# Nanobody substitutions against a Rhizobium HEPN domain-containing protein

The target was a HEPN domain-containing protein from Rhizobium: MSNEYPGSNANPLEVLDLANAYSRASKLLFRKGQKQIALSIAPARMCAIHAIELYLNAFLRHEGVAPEDIRGRLHDLAEPTFVDKLKLRKKTAQHLEAMTAKREYLISRYAPERTSEHTELTRLTATLAEVMAKVGKHLHSTSSGGHRPSSLRTTTELSSHFGWNAGDGTKERAPKRPDILQDKLPAESSGPSHL

The starting binder was a nanobody, numbered sequentially along its chain: EVKLVESGGGLVQPGGSLRLSCAASGFTFSYYVMGWYRQTPGKQRDLVADIGYYGVTNYGDSVKGRFTISRDNTKNTVYLQMNSLKPEDTAVYYCAAFSYSNPDKPYWGQGTQVTVSS

Folding the sequences together gives this model.
């Protein structure tokens, strides 16, 4: 029917199920890794960060946010609506912000030379656990729509795309301050690689 | 209408201190990363410091340890405490606001001049 991005027809609970799958994968991979060897933990870290983003996307879809608006968010895991509505603790909000500011999702996937910039592992597991618990509770308390499990599984074009990974690895570069804040004064034509 | 109004600039001797303020209106202040940039004639604006929604800070290398950024969400104001000022800190200082989800649409203030000279 529509040529939308993958996941655009998933409902919020289907996205939650995917997030849970990545959360379980991260836990298994943490058990298999050697904590003193950062690269042996990197896959677990990638899965944990991906699960966090999927939980937050499921929350946004449950709140009625359109898929194209989610896609355009450039992995802002710390957007204040999450903290306010999910009542996330201060340490969790600060950790989500730190991951966002340094783009740890890119570092953990592509930058084996930058493992010293990873956020603290115990903090990451605590953040994942809190986000998982609070998003799950929010979606299962279900004040949006008809309150029937089957109605929550309807995924027509209105439940459209969870495309948070679309384009995320192409234009988004180092975790430096984005050059795009200088578009009023483009003294060097150094275009923003990402934000 | 978004407004960012800088204040606190001026002339100061080397080794002195200044505190810049930026009062914001026309948007939800706590939803924005707030920052300070500086520019000298003929050069691009350089990051001085920024502070995120929840207080995560970042500093330019030349100002680490001398400058401190802070924000007060109840007053919609961001501050830059500048200590141990040097002549190379002379520039126009601009307040900026952006979100990580919309970094292509920053808001800018008009700038305030800081001059460090004996």
């Amino acid at each position: 029917m529509s040529n939308e991005y993958p996941g655009s027809n998933a409902n919020p609970l289907e996205v939650l199920d995917l997030a849970n799958a990545y959360s379980r994968a991260s836990k298994l991979l943490f058990r298999k890794g050697q904590k003193q060897i950062a690269l042996s933990i990197a896959p677990a870290r990638m899965c944990a960060i991906h699960a966090i983003e999927l939980y937050l996307n499921a929350f946004l879809r449950h709140e009625g946010v359109a898929p194209e608006d989610i896609r355009g968010r450039l992995h802002d895991l710390a957007e204040p609506t999450f903290v306010d509505k999910l009542k996330l603790r201060k340490k969790t909000a600060q950790h989500l912000e730190a991951m966002t500011a340094k783009r740890e999702y890119l570092i953990s996937r592509y930058a084996p030379e930058r493992t010293s910039e990873h956020t603290e592992l115990t903090r990451l597991t605590a953040t994942l656990a809190e986000v998982m618990a609070k998003v799950g509770k929010h979606l299962h308390s279900t004040s949006s729509g008809g309150h029937r499990p089957s109605s929550l599984r309807t995924t027509t074009e209105l439940s459209s795309h969870f495309g948070w990974n679309a384009g995320d690895g192409t234009k988004e570069r180092a975790p430096k301050r984005p050059d795009i804040l200088q578009d009023k004064l483009p003294a060097e034509s150094s275009g923003p690689s990402h934000l | 209408e978004v407004k960012l109004v800088e204040s606190g600039g001026g002339l100061v001797q080397p080794g002195g201190s200044l505190r810049l303020s930026c009062a914001a209106s026309g948007f939800t202040f706590s939803y924005y990363v707030m920052g300070w940039y500086r520019q000298t004639p003929g050069k691009q604006r350089d990051l001085v410091a920024d502070i995120g929604y929840y207080g995560v800070t970042n500093y330019g290398d030349s100002v680490k340890g001398r400058f401190t950024i802070s924000r007060d969400n109840t007053k919609n104001t961001v501050y830059l405490q500048m200590n141990s000022l040097k002549p190379e800190d002379t520039a126009v200082y601009y307040c900026a606001a952006f979100s990580y989800s919309n970094p292509d649409k920053p808001y800018w203030g008009q700038g305030t001049q800081v001059t460090v000279s004996s």

All structures and binding effects described here came from prediction, not measurement.

## 1. Asn58Ser

The Asn58Ser candidate showed a gain in predicted binding over the starting design and became the current lead. In the binder's CDR2, Asn58 had grazed target Arg177, whereas the shorter serine made no consistent contact. The binder shifted on the target, but the contacts did not explain the gain.

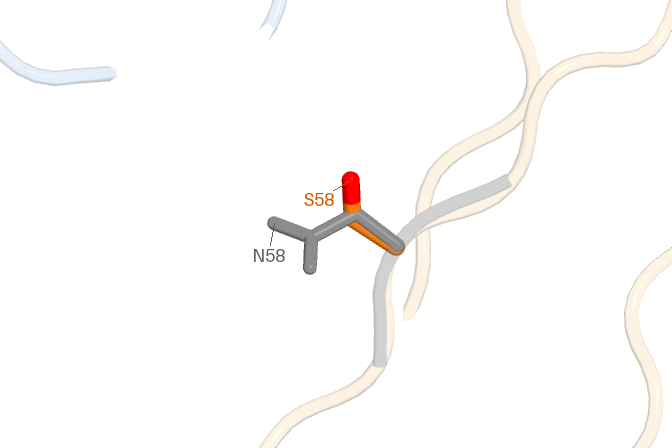
Asn58Ser, with the old side chain (gray) overlaid on the pose of the new one (orange) and no target residue (blue in the close-ups) near enough to draw. In every panel, a dashed line is a polar contact in that particular model; the text follows the consensus of the predictions, so the two can differ.

## 2. Ser101Thr

Predicted affinity decreased after Ser101Thr, with the current lead as reference. Ser101, in CDR3, had rested against target Arg73, while threonine only brushed target Gly72, Arg73, Asp76 and Glu79. Binder Tyr100 also lost contact with target Glu97, although binder Tyr37 reached target Leu181. The extra methyl group may have kept the loop from settling closely.

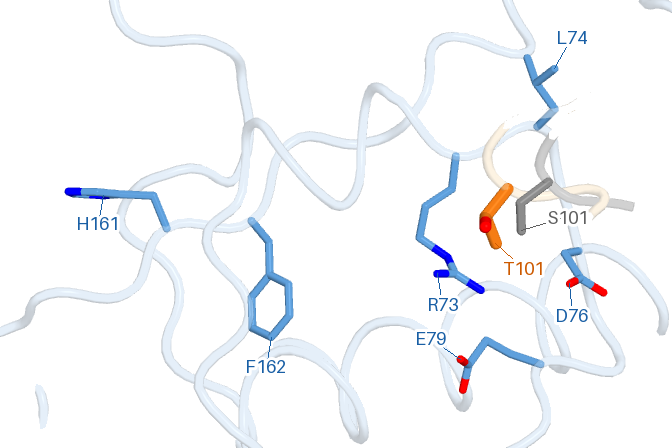
Ser101Thr beside target Arg73, Leu74, Asp76 and Glu79.

## 3. Tyr53Gly

Following Tyr53Gly, the modelled complex showed severely impaired binding. This CDR2 tyrosine had hydrogen-bonded to target Asp76 and lain against Asp76, Ala78 and Pro80. Glycine retained only the backbone hydrogen bond to target Glu97, and the binder adopted a different pose, suggesting that the side chain had been an anchor.

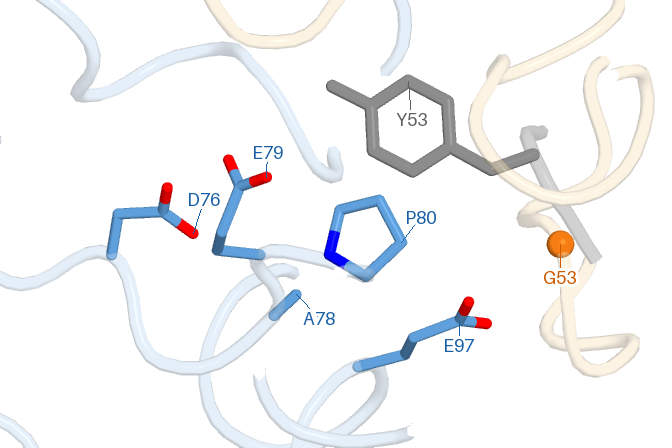
Tyr53Gly with target Asp76, Ala78, Pro80 and Glu97.

## 4. Pro106Tyr

The prediction for Pro106Tyr was essentially unaltered binding, and the substitution was not kept. In CDR3, proline had skimmed target Thr170 and Ala174, and the larger tyrosine settled against target Ala174 and Pro175. Meanwhile binder Tyr100 lost its contact with target Glu97, which may have offset the added packing.

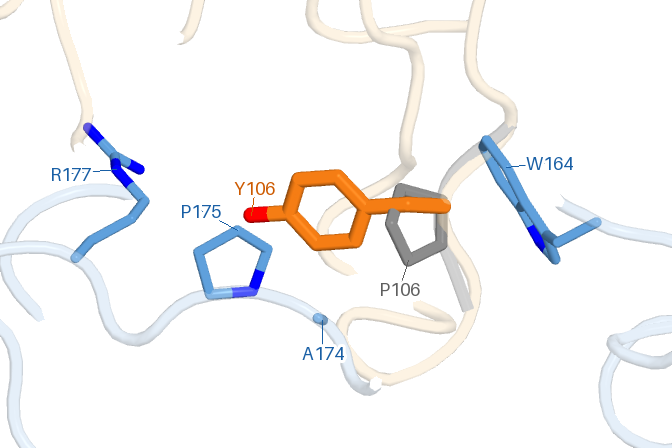
Pro106Tyr overlaid in the new pose, near target Trp164, Ala174, Pro175 and Arg177.

## 5. Tyr100Asn

Against the current lead, Tyr100Asn lowered computed affinity. The CDR3 tyrosine had spanned target Asp76, Glu97, Thr100 and Ala101. In a different pose, asparagine contacted only Asp76, forming a hydrogen bond with it. That bond apparently could not replace a broad ring bridging a target loop and helix.

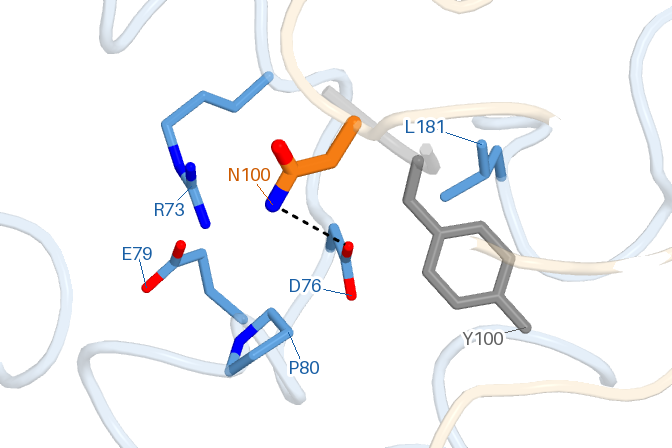
Tyr100Asn overlaid in the new pose, near target Arg73, Asp76, Glu79 and Pro80.

## 6. Tyr53Leu

With Tyr53Leu on the binder, predicted binding was down from the current lead. Leucine preserved this CDR2 position's contact with target Pro80 and backbone bond to Glu97, but lost target Asp76 and Ala78, and the binder sat differently. A hydrophobic side chain seemed to do only part of the work of tyrosine's ring and hydroxyl.

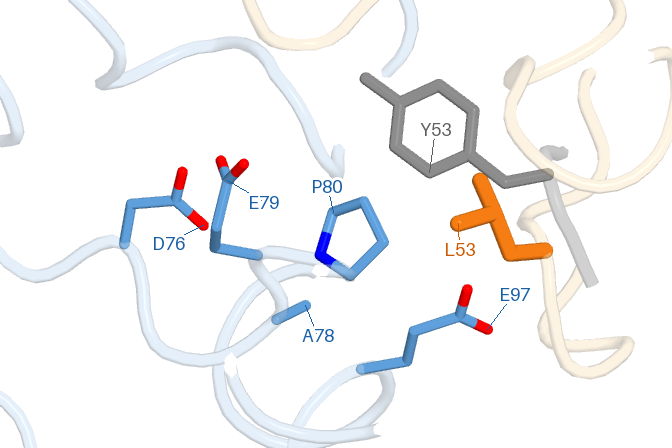
Tyr53Leu among target Asp76, Ala78, Pro80 and Glu97.

## 7. Lys105Gln

The Lys105Gln candidate was about level with the current lead in predicted binding and was not carried forward. Lys105, in CDR3, had made only glancing contact with target Asp168, and neutral glutamine had no regular partner. Any attraction between the two charges had probably contributed little.

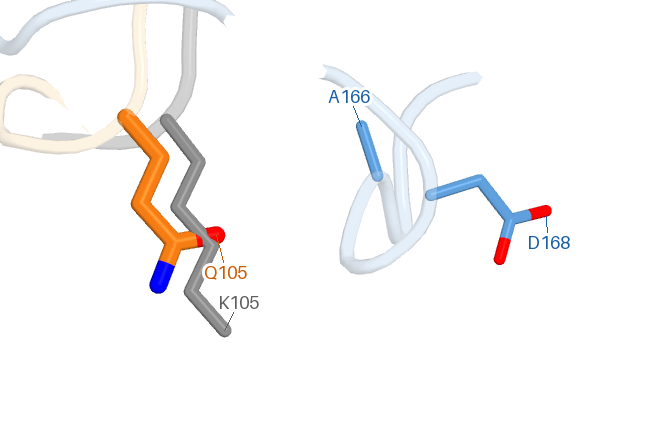
Lys105Gln near target Ala166 and Asp168.

## 8. Gly52His

Predicted affinity decreased sharply after Gly52His, relative to the current lead. Gly52 had lightly touched target Glu97, just ahead of the CDR2 stretch whose backbone bonded to that residue. The histidine candidate could not be placed reliably, so its contacts were unknown. Plausibly, the position lacked room for a ring or needed glycine's backbone freedom.

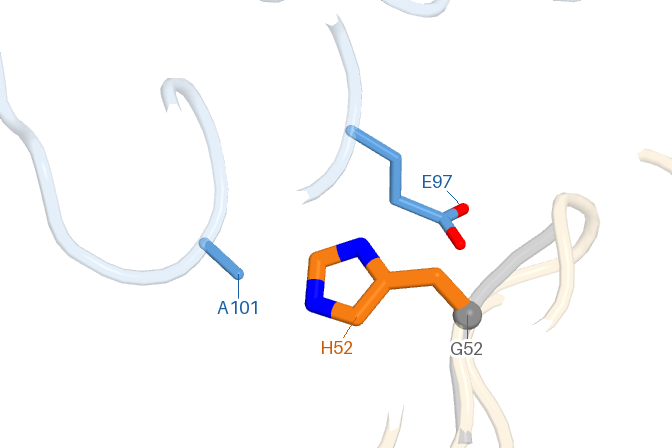
Gly52His laid onto the earlier pose, beside target Glu97 and Ala101.

## 9. Tyr53His

Following Tyr53His, the complex was predicted to bind far more weakly than with the current lead. No dependable pose emerged to compare with tyrosine's hold on target Asp76, Ala78 and Pro80. Histidine is aromatic but shorter and more polar, so it may have reproduced neither the reach nor the packing of this CDR2 tyrosine.

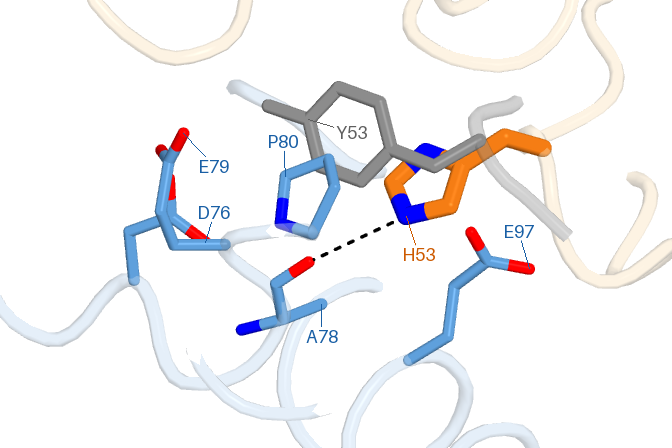
Tyr53His with target Asp76, Ala78, Pro80 and Glu97.

## 10. Tyr32Ser

Modelling Tyr32Ser gave impaired binding compared with the current lead. Neither residue at this CDR1 position touched the target consistently, so direct contacts did not account for the loss. The binder took a different pose, perhaps because the ring had supported its own loops.

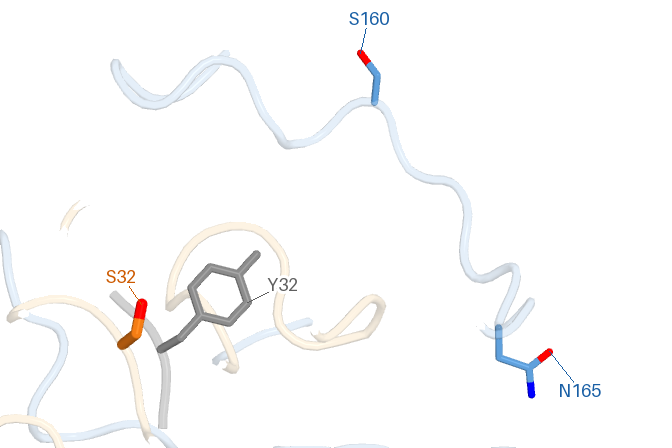
Tyr32Ser with target Ser160 and Asn165.

## 11. Pro106Lys

Pro106Lys raised predicted affinity, making Asn58Ser/Pro106Lys the current lead. Proline's faint contacts with target Thr170 and Ala174 disappeared, and lysine found no lasting partner, leaving the gain unexplained by contacts. Simply freeing the CDR3 backbone from proline seemed insufficient, since tyrosine here had brought no improvement.

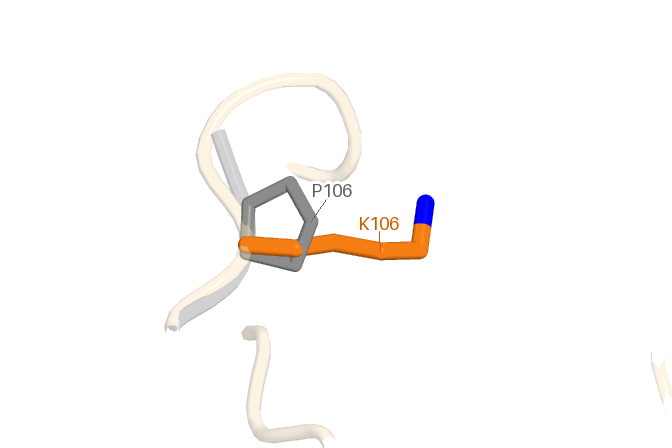
Pro106Lys overlaid in the new pose, with no target residue near enough to draw.

## 12. Ser101Pro

Ser101Pro brought computed binding down from the current lead. Like serine in that design, proline lay against target Arg73 and Asp76. However, binder Pro103 came away from target Leu74, while binder Tyr100 gained a hydrogen bond to target Glu97. Proline restricts the backbone and lacks an amide hydrogen, so it may have disturbed the fit of CDR3.

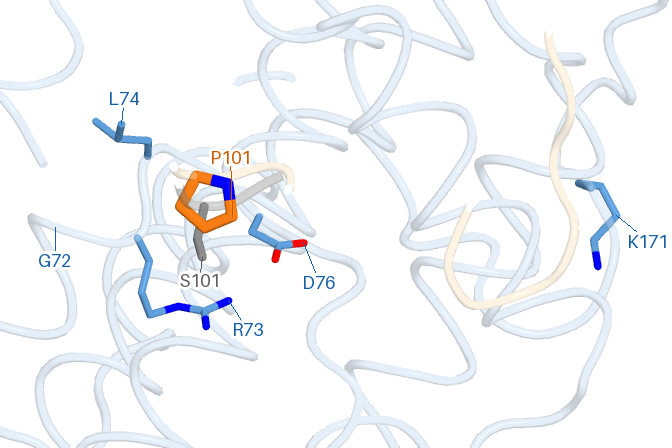
Ser101Pro beside target Gly72, Arg73, Leu74 and Asp76.

## 13. Tyr53Gly

Tyr53Gly, now examined in the Asn58Ser/Pro106Lys background, produced a large loss in predicted binding. The backbone bond to target Glu97 again survived, but the hydrogen bond to target Asp76 and the packing against Ala78 and Pro80 did not. The change in CDR3 had apparently not eased the dependence on this CDR2 side chain.

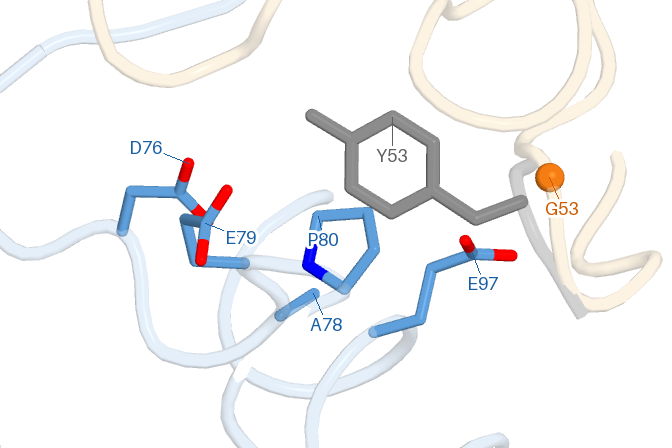
Tyr53Gly among target Asp76, Ala78, Glu79, Pro80 and Glu97.

## 14. Lys105Tyr

Predicted affinity was roughly maintained after Lys105Tyr, and the current lead stood. Where the CDR3 lysine had lacked a consistent partner, tyrosine lay against target Lys171 and Arg173 and hydrogen-bonded to the latter. Binder Arg45 formed a salt bridge with target Glu172, and binder Tyr107 and Trp108 met target Lys171 and Glu172, respectively. The contacts did not reveal why this larger interface brought no benefit.

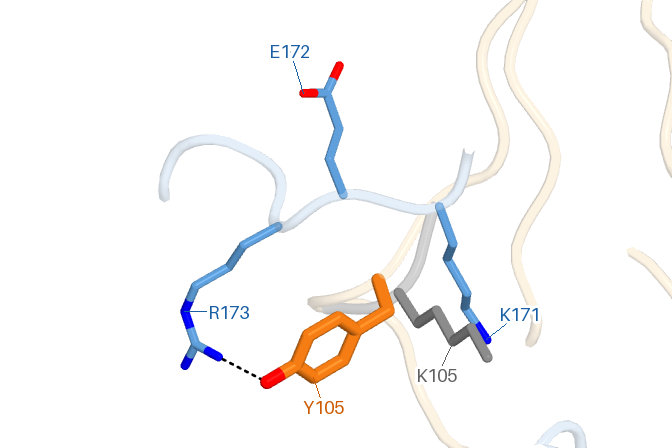
Lys105Tyr overlaid in the new pose, beside target Lys171, Glu172 and Arg173.

## 15. Tyr53Arg

Following Tyr53Arg, modelled binding was impaired relative to the current lead. Arginine kept the CDR2 contacts with target Pro80 and Glu97 and added a salt bridge to target Asp84. It gave up target Ala78 and the hydrogen bond to Asp76, a residue that binder Ser101 also lost. The new charge pair seemed a poor exchange for tyrosine's fit.

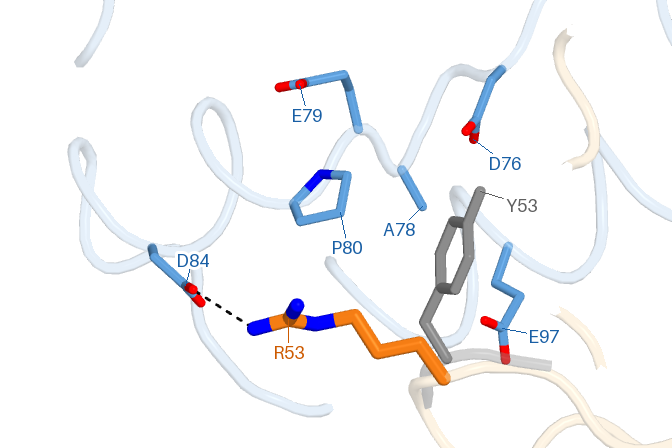
Tyr53Arg with target Asp76, Ala78, Pro80, Asp84 and Glu97.

## 16. Ser101Glu

The prediction for Ser101Glu was greatly impaired binding against the current lead. Glutamate kept serine's packing against target Arg73 and Asp76 and formed a salt bridge with Arg73, but brought negative charge close to target Asp76 and Glu79. Binder Pro103 also lost target Leu74. Repulsion probably compounded the poor CDR3 fit suggested by threonine and proline.

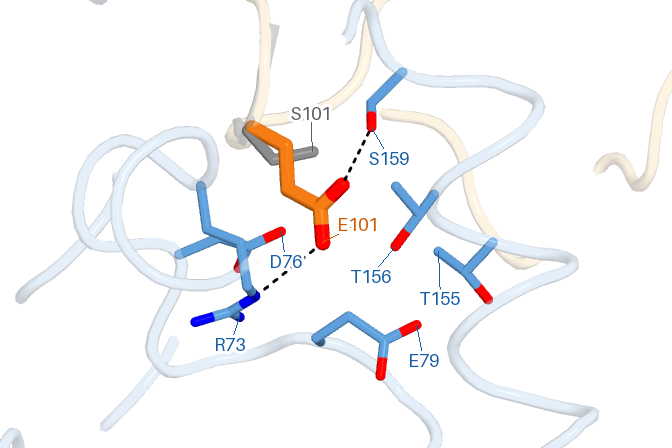
Ser101Glu overlaid in the new pose, near target Arg73, Asp76 and Glu79.

## 17. Ser99Arg

Ser99Arg raised predicted affinity above the current lead and was carried forward. The CDR3 serine had made no regular contact, whereas the long, positive arginine formed a salt bridge with target Glu79. As the pose shifted, binder Tyr31 gained a hydrogen bond to target Asp84, and binder Ser101 traded its contact with target Asp76 for a backbone-to-backbone hydrogen bond with target Leu74. Complementing this acidic patch likely helped, as may the accompanying bonds.

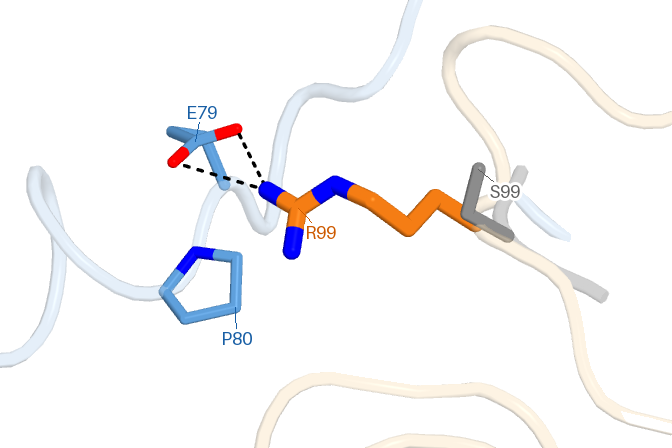
Ser99Arg beside target Glu79 and Pro80.

## 18. Val56His

With Val56His, computed binding was about flat against the current lead, so valine stayed. In CDR2, it had rested on target Gln94, Glu97 and Ala98. Histidine exchanged Gln94 for target Ala101 and kept the backbone bond to Glu97, while binder Tyr54 lost its backbone bond to Gln94. These changes appeared to balance.

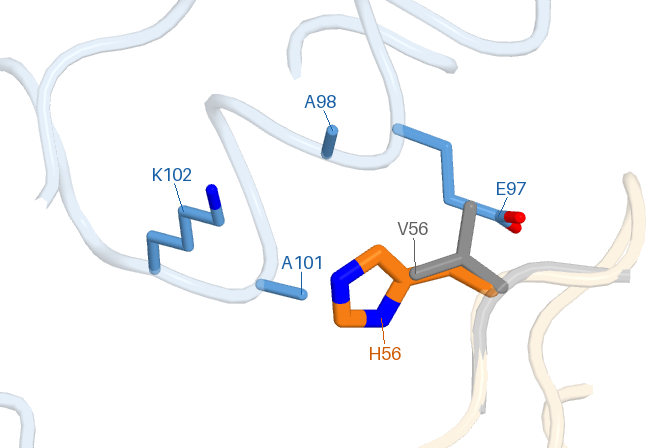
Val56His overlaid in the new pose, near target Glu97, Ala98, Ala101 and Lys102.

## The final design and what the target favored

The best design was Asn58Ser/Ser99Arg/Pro106Lys, which had a confidently modelled interface and far better predicted binding than the start.

Its sequence was: EVKLVESGGGLVQPGGSLRLSCAASGFTFSYYVMGWYRQTPGKQRDLVADIGYYGVTSYGDSVKGRFTISRDNTKNTVYLQMNSLKPEDTAVYYCAAFRYSNPDKKYWGQGTQVTVSS

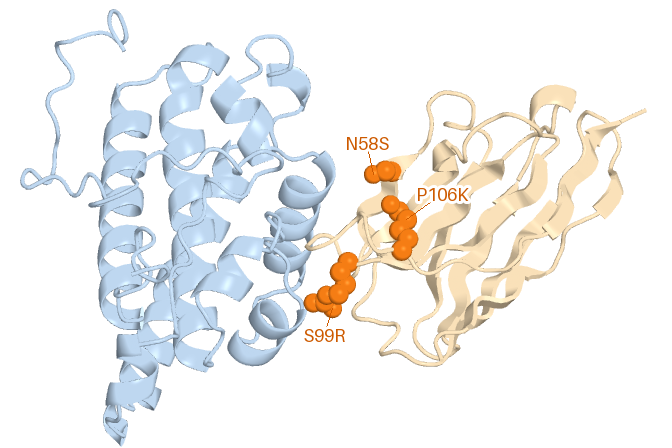
The final complex, with the target pale blue, the binder pale orange and the side chains that differ from the start as orange spheres.

The predictions favored a binder that held the target's helical surface around Glu97 and the loop around Asp76 together. In CDR2, the backbone from Tyr53 to Val56 hydrogen-bonded to target Glu97, and binder Tyr54, which was never varied, covered target Ala78, Val83, Ala93, Gln94 and Glu97. Binder position 53 preferred tyrosine to every replacement tried, probably because it combined packing with a hydrogen bond to target Asp76. In CDR1, Tyr31 added contacts with target Pro80, Thr81 and Asp84.

In CDR3, the predictions favored a long positive side chain at 99 facing target Glu79, a broad aromatic ring at 100, and a small serine at 101, with Pro103 resting on target Leu74. They also favored binder Ser58, Lys106 and Tyr32, for reasons that direct contacts did not show. Binder positions 56 and 105 tolerated the alternatives tried.

The changes to avoid, on these predictions, were replacing binder Tyr53, shrinking Tyr32 or Tyr100, adding bulk at Gly52, and putting a branched, rigid or especially an acidic residue at 101. Extra contacts with target residues 171 to 175 brought no clear advantage, and a new salt bridge was favored only where it spared the anchoring tyrosines and avoided nearby like charges.